Client: The target is a response regulator from Telluribacter, possibly just one domain of it. What is the site like?

Consultant: It is a mostly helical surface with adjoining loops, mixing nonpolar, polar and acidic side chains. Every structure and outcome discussed here is computed rather than measured.

Client: The target sequence is: MATSQEYGYLPVNFHQARLLLIAADDGQAWTGIKAALRQSLPEVELVIAEDLPQAYVLLAEWQSNRKALPKLILLDFFQRRDLQRKQWLQELKEDEAPYRNIPVVVLSDSADQADVREAYGLGCSAYMVRSGGAGCWLQIFHAVRRYWWDTVLLPLS

The starting minibinder, our first baseline, is: SFRRRVRRALRRAERLARRAERALRRGDRAGFARFMKRALRGAKEISEALVGSGDKALIRRNRRLRERIGELFAAYERKFRVSPEAVRREFFGQ

A model of the two together, with the target as the first chain:
Amino acid sequence: MATSQEYGYLPVNFHQARLLLIAADDGQAWTGIKAALRQSLPEVELVIAEDLPQAYVLLAEWQSNRKALPKLILLDFFQRRDLQRKQWLQELKEDEAPYRNIPVVVLSDSADQADVREAYGLGCSAYMVRSGGAGCWLQIFHAVRRYWWDTVLLPLS
Amino acid sequence: SFRRRVRRALRRAERLARRAERALRRGDRAGFARFMKRALRGAKEISEALVGSGDKALIRRNRRLRERIGELFAAYERKFRVSPEAVRREFFGQ
Repeated sequence: MATSQEYGYLPVNFHQARLLLIAADDGQAWTGIKAALRQSLPEVELVIAEDLPQAYVLLAEWQSNRKALPKLILLDFFQRRDLQRKQWLQELKEDEAPYRNIPVVVLSDSADQADVREAYGLGCSAYMVRSGGAGCWLQIFHAVRRYWWDTVLLPLS
Repeated sequence: SFRRRVRRALRRAERLARRAERALRRGDRAGFARFMKRALRGAKEISEALVGSGDKALIRRNRRLRERIGELFAAYERKFRVSPEAVRREFFGQ
């Protein structure tokens, strides 16, 4: 029972909440990813960027319009090059980075502890191993709901 | 020569963003779109070229260019009353 949060407050928070996915999959797969989100987190708006450069343009657009920034960034490293992974997380989390306070969850095909330690050292908030294909997205968004939306208090803006 | 090529590409993309801004101020919606599409392409290509380079100054300069592009889209949305979703469809193929 979630009486302590007041039902009116929770619907308002989730209605305006935004999730930014920096996707490894191409745009053909995005319909399926959005469908999986609607099933697990129907109250959340998913915005997908194909890479970090596009994500930065979107973040700057939202900030310039004084819109709420995403509550969470999913950064998908599935099959991406190691140098790209490191540089992108550094760009998001380095000192003076304008959006460093948005939590980043890394999605990756690697369970190597060296890769996990490196991602946390660069500032990610969580690291999830995912499989290829479309089937993983329902489980990813279910985990996001359980740990980040239902349990952890996220900043309102 | 790599750094010089990237600096030239950055200057070119930055000029395109300034031309887009001037087009926006004139109310030239079509001109804005033409210059912004070219600036976006340039910023993306520069980002790809800089992967693994370790050149923090050029990486940050390209980040500022991307931020400027986002600011210009916000101004475009306000001036022409265009939704962010329409911008994503027109400029990002969504």

What happens if we change binder Glu67 to Trp?

Consultant: Glu67, in helix 3, rests against target Ala60. The mutant is predicted to bind far worse. Trp keeps that contact and also reaches target Gln63, Pro98 and Tyr99, so touching more is not enough. Its large, rigid ring may fit awkwardly.

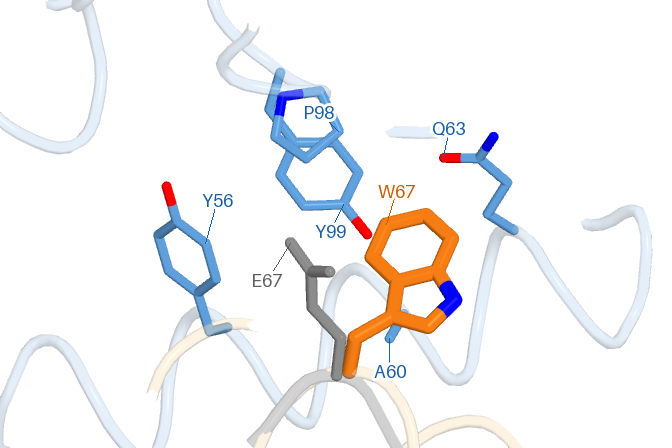
Binder Glu67 to Trp near target Ala60, Gln63, Pro98 and Tyr99, with the old side chain gray, the new one orange and target residues blue. In every panel, a dashed line is a polar contact in that particular model; a bond that most other predictions lack is treated as absent in the text.

Client: What about binder Leu50 to Phe together with Phe92 to Asn?

Consultant: Leu50, in helix 2, grazes target Gln87, while Phe92, in helix 4, lies against target Gln54 and Val57. The pair ranks far lower, with no reliable bound arrangement. Losing nonpolar cover over Val57 is a plausible cause, but either substitution could be responsible.

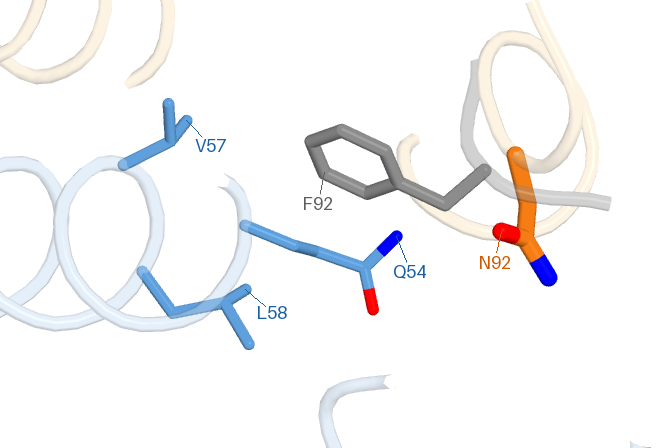
Binder Phe92 to Asn, overlaid on the baseline pose, near target Gln54, Val57 and Leu58.

Client: And binder Ala74 to His?

Consultant: Ala74, in helix 3, sits against target Glu61 and Ser64. The modelled interaction gets much weaker, and the binder cannot be placed with confidence. A ring probably needs more room than the methyl group occupies.

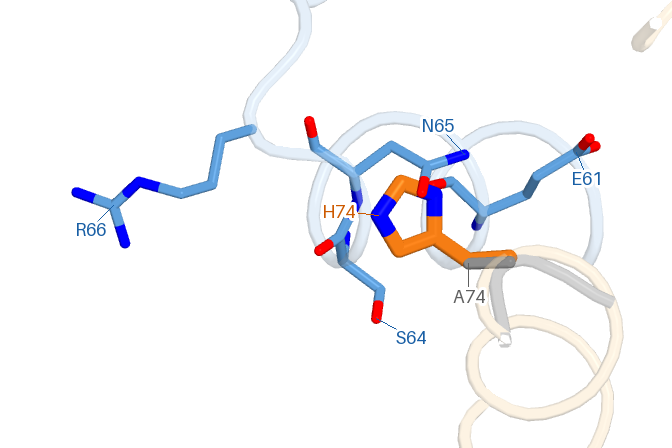
Binder Ala74 to His, overlaid on the baseline pose, near target Glu61, Ser64 and Asn65.

Client: How does binder Ala74 to Ile fare alongside Pro84 to Lys?

Consultant: Ala74 meets target Glu61 and Ser64, and Pro84, in helix 4, only brushes target Glu61 and Lys67. This mutant is predicted to bind far worse and gives no dependable pose. Branched Ile may crowd the target helix, or the new Lys may repel target Lys67; the effects cannot be separated.

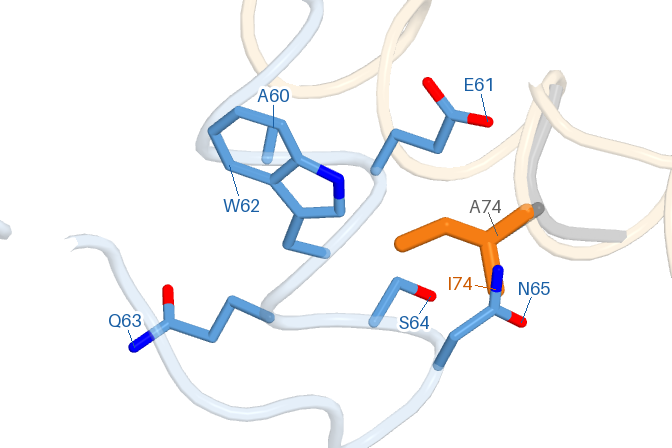
Binder Ala74 to Ile, overlaid on the baseline pose, near target Glu61 and Ser64.

Client: Suppose we change binder Glu77 to Val.

Consultant: Glu77, in helix 3, hydrogen-bonds to target Asn65 and touches target Glu61 despite their like charges. The substitution is predicted to be very harmful, leaving the binder's placement uncertain. Val removes the repulsion but cannot make the hydrogen bond, which may matter more.

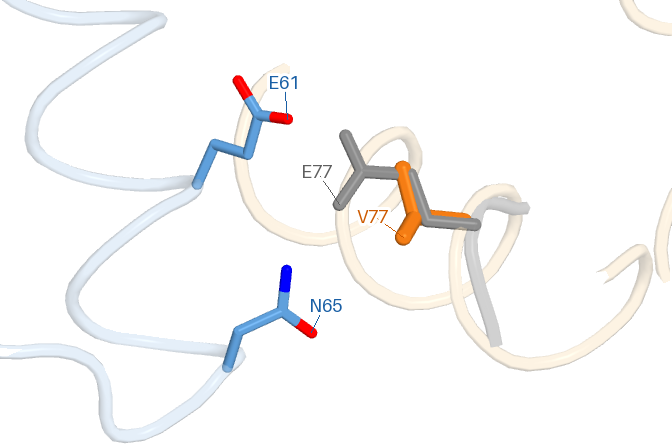
Binder Glu77 to Val, overlaid on the baseline pose, near target Glu61 and Asn65.

Client: What does binder Glu67 to Met do?

Consultant: Glu67 touches only target Ala60. The modelled interaction gets stronger, and this mutant becomes the baseline. Met contacts target Ala60, Pro98 and Tyr99. That largely nonpolar patch probably prefers an uncharged chain, and flexible Met may settle in where Trp is too bulky.

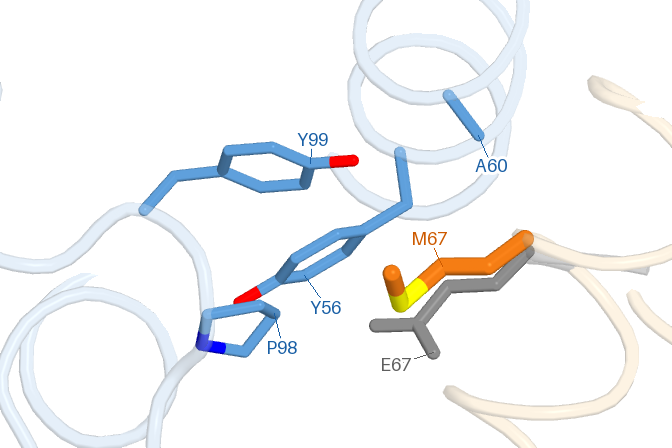
Binder Glu67 to Met near target Tyr56, Ala60, Pro98 and Tyr99.

Client: And binder Val51 to Thr?

Consultant: Val51, in the loop after helix 2, leans on target Leu83 and Gln84. The substitution is predicted to be harmless, but brings no clear gain and is not kept. Thr holds both contacts, probably because its shape resembles Val's.

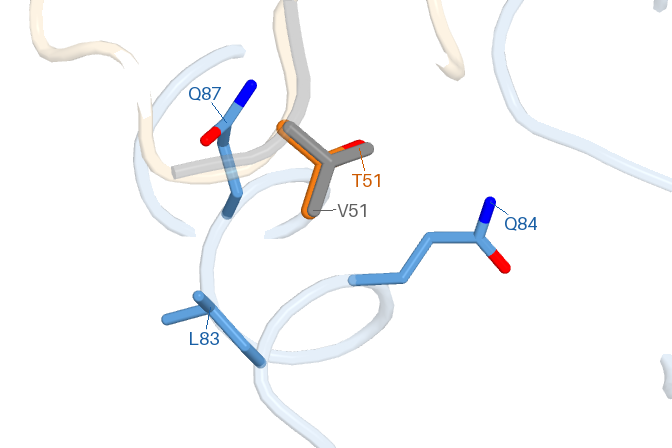
Binder Val51 to Thr near target Leu83, Gln84 and Gln87.

Client: How about binder Ala74 to Leu?

Consultant: The Ala methyl group lies against target Glu61 and Ser64. The mutant ranks far lower, and no trustworthy complex emerges. Taken with His, and less directly Ile, this suggests that the helices approach too closely here for a large side chain.

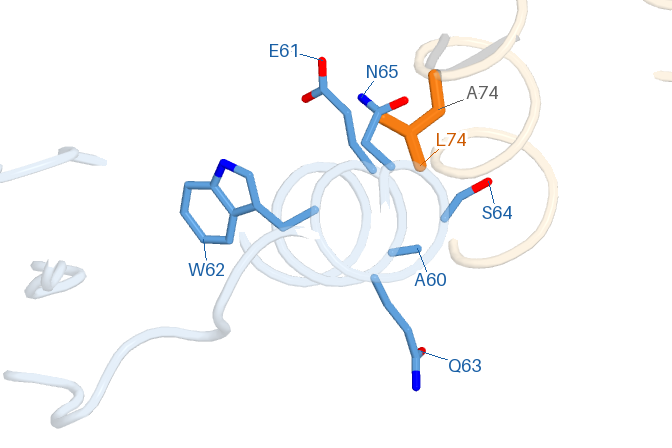
Binder Ala74 to Leu, overlaid on the baseline pose, near target Glu61 and Ser64.

Client: What if we change binder Glu77 to Lys?

Consultant: Glu77 sits beside target Glu61 and bonds to target Asn65. The charge reversal is predicted to weaken binding. Lys forms a salt bridge with Glu61, but the Asn65 bond disappears. Binder Ala74, Arg88 and Phe92 also lose touch with target Ser64, Leu58 and Val57, respectively. The new bridge seems to cost packing elsewhere.

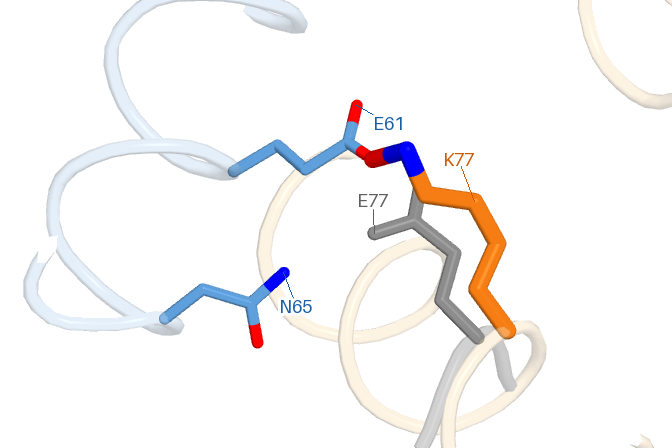
Binder Glu77 to Lys near target Glu61 and Asn65.

Client: And binder Glu85 to Asp?

Consultant: Glu85, in helix 4, lies near the similarly charged target Glu45. The mutant ranks about the same, so the baseline stands. The shorter Asp has no consistent target contact, suggesting that this repulsion matters little.

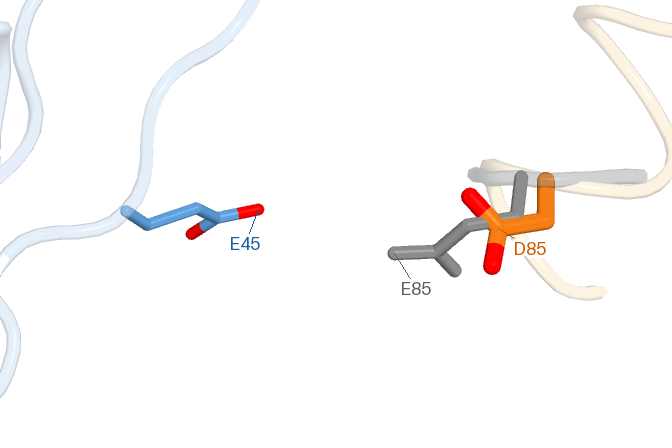
Binder Glu85 to Asp with target Glu45.

Client: What comes of pairing binder Val51 to Asp with Met67 to Phe?

Consultant: Val51 touches target Leu83 and Gln84, and Met67 covers target Ala60, Pro98 and Tyr99. The modelled interaction gets much weaker, without a reliable pose. A charge beside Leu83 could be costly, as could a rigid ring replacing Met, but neither is examined alone.

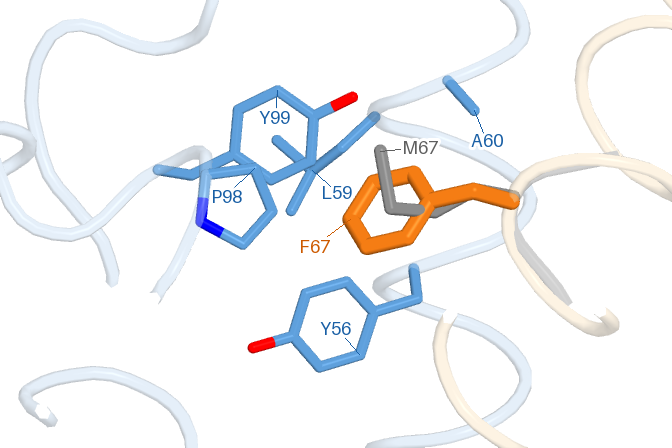
Binder Met67 to Phe, overlaid on the baseline pose, near target Ala60, Pro98 and Tyr99.

Client: And binder Lys44 to Arg with Met67 to Phe?

Consultant: Lys44, in helix 2, forms salt bridges with target Glu50 and Asp51, while Met67 spans target Ala60, Pro98 and Tyr99. This mutant is predicted to bind worse. Arg keeps both bridges and touches target Pro53, whereas Phe retains only Ala60. Elsewhere, binder Ser47 gains contact with Pro53, and binder Arg78 bonds to the backbone of target Ser64, which binder Glu71 no longer touches. Phe's lost packing is the likelier cause, though that remains an inference.

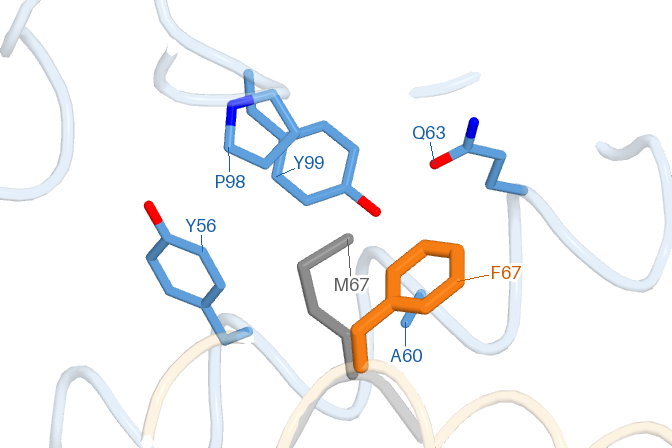
Binder Met67 to Phe near target Tyr56, Ala60, Pro98 and Tyr99.

Client: What about binder Arg78 to Tyr plus Arg88 to Met?

Consultant: Arg78, in helix 3, hydrogen-bonds to target Asn65, and Arg88, in helix 4, rests on target Leu58. Together the substitutions are predicted to be very harmful. Met still meets Leu58, but Tyr finds no steady partner. Binder Glu71 and Ala74 lose target Ser64, and binder Glu85 leaves target Glu45. The missing hydrogen bond may be to blame, or the removal of two positive charges facing an acidic target.

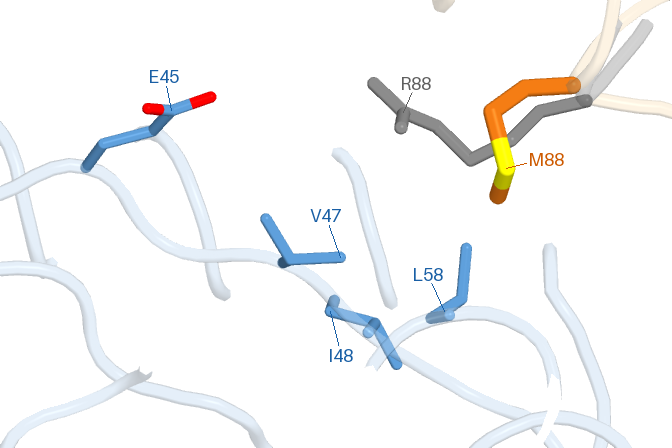
Binder Arg88 to Met near target Glu45, Val47 and Leu58.

Client: Suppose we combine binder Arg63 to Glu and Glu71 to Asp.

Consultant: Both lie in helix 3. Arg63 lies against target Tyr56 and Pro98 and forms a salt bridge with target Glu94; Glu71 touches target Ser64. The mutant ranks far lower, and its position on the target is unresolved. An acid facing Glu94 probably turns attraction into repulsion, although shortening Glu71 may contribute.

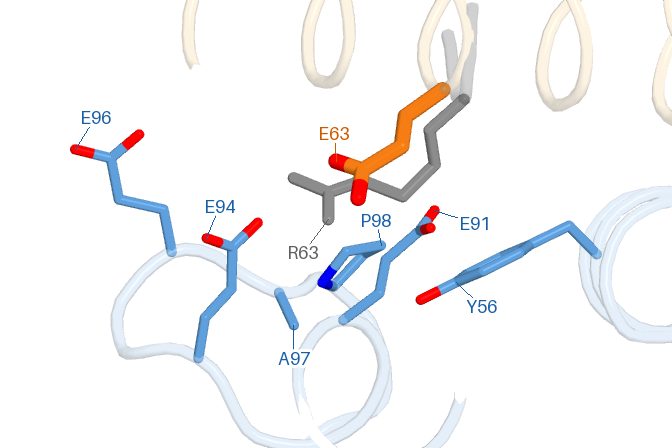
Binder Arg63 to Glu, overlaid on the baseline pose, near target Tyr56, Glu94 and Pro98.

Client: How does binder Lys44 to Glu do with Glu77 to Gln?

Consultant: Lys44 pairs with target Glu50 and Asp51, and Glu77 contacts target Glu61 and Asn65. The combination is predicted to weaken binding greatly, and no credible pose remains. Placing an acid against two others is a likely reason, but Gln's share is unknown.

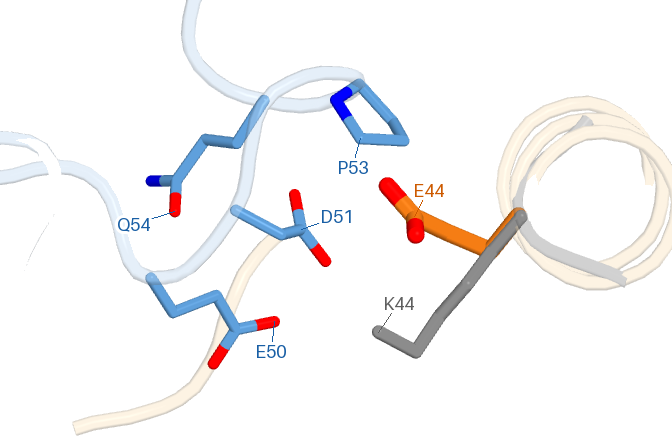
Binder Lys44 to Glu, overlaid on the baseline pose, near target Glu50 and Asp51.

Client: What about binder Leu40 to Tyr with Phe92 to Leu?

Consultant: Leu40, in helix 2, scarcely reaches target Val57, and Phe92 lies against target Gln54 and Val57. This mutant is predicted to bind better and becomes the baseline. Tyr40 touches both target residues and hydrogen-bonds to Gln54. Leu92 keeps Phe's contacts, adds target Leu58 and bonds to Gln54 through its backbone. Binder Lys44 also gains contact with target Pro53. The pair seems to enclose this part of the target helix more snugly, though neither substitution can take the credit alone.

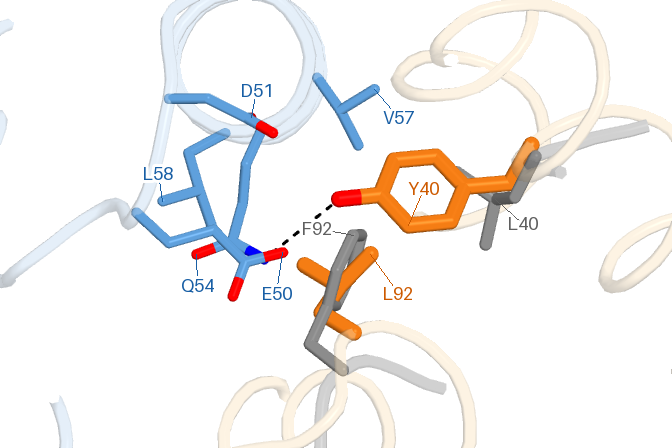
Binder Leu40 to Tyr and Phe92 to Leu near target Gln54, Val57 and Leu58.

Client: And binder Met67 to Leu?

Consultant: Met67 sits on target Ala60, Pro98 and Tyr99. The modelled interaction is about unchanged, so Met stays. Leu keeps those contacts and adds target Tyr56, suggesting that either medium-sized nonpolar chain suits the patch.

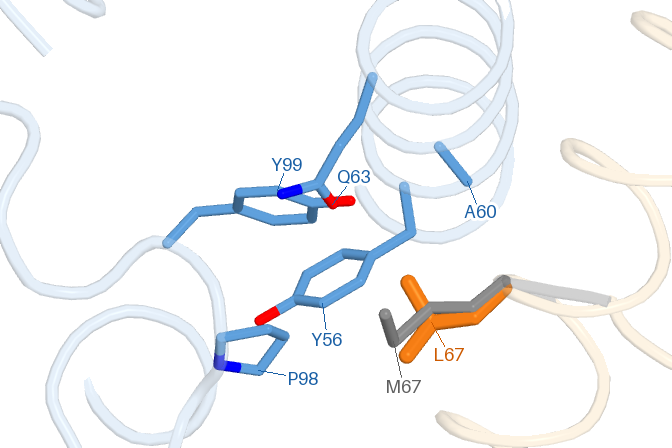
Binder Met67 to Leu near target Tyr56, Ala60, Pro98 and Tyr99.

Client: Which design ranks highest overall?

Consultant: The one carrying Leu40 to Tyr, Glu67 to Met and Phe92 to Leu. It is predicted to bind far better than the start, with a confidently modelled interface.

Its sequence is: SFRRRVRRALRRAERLARRAERALRRGDRAGFARFMKRAYRGAKEISEALVGSGDKALIRRNRRLRMRIGELFAAYERKFRVSPEAVRREFLGQ

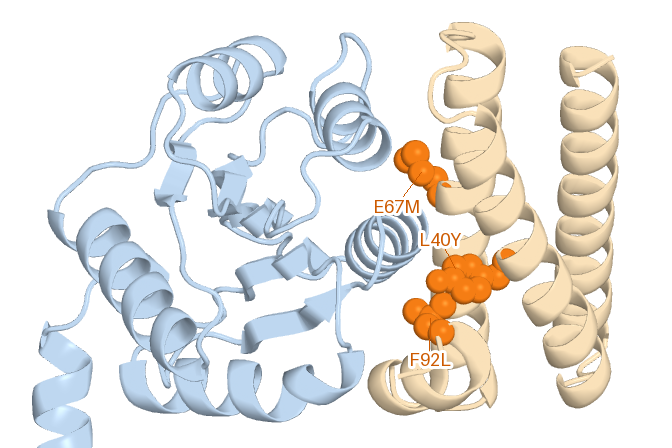
The whole final complex, with the target pale blue, the binder pale orange and side chains that differ from the start as orange spheres.

Client: So what does this target want from a binder?

Consultant: The predictions favor positive side chains facing its acids: binder Lys44 at target Glu50 and Asp51, and binder Arg63 at target Glu94. Binder Arg60 and Arg66 also form salt bridges, with target Glu94 and Glu91, though no mutant probes them.

For packing, they favor Met or Leu at binder position 67, against target Ala60, Pro98 and Tyr99. They also favor binder Tyr40 and Leu92 together around target Gln54, Val57 and Leu58, with binder Ile69 and Phe73 also covering Val57. Binder position 74 is best kept as small as Ala, and binder Glu77 and Arg78 kept as hydrogen-bond partners for target Asn65. Thr at binder position 51 and Asp at 85 appear tolerated.

On the binder, the predictions argue against bulk at 74, aromatic rings at 67, and Val or Lys at 77. On the less direct evidence of paired substitutions, they also discourage acids at 44, 51 and 63, Tyr at 78 and Asn at 92.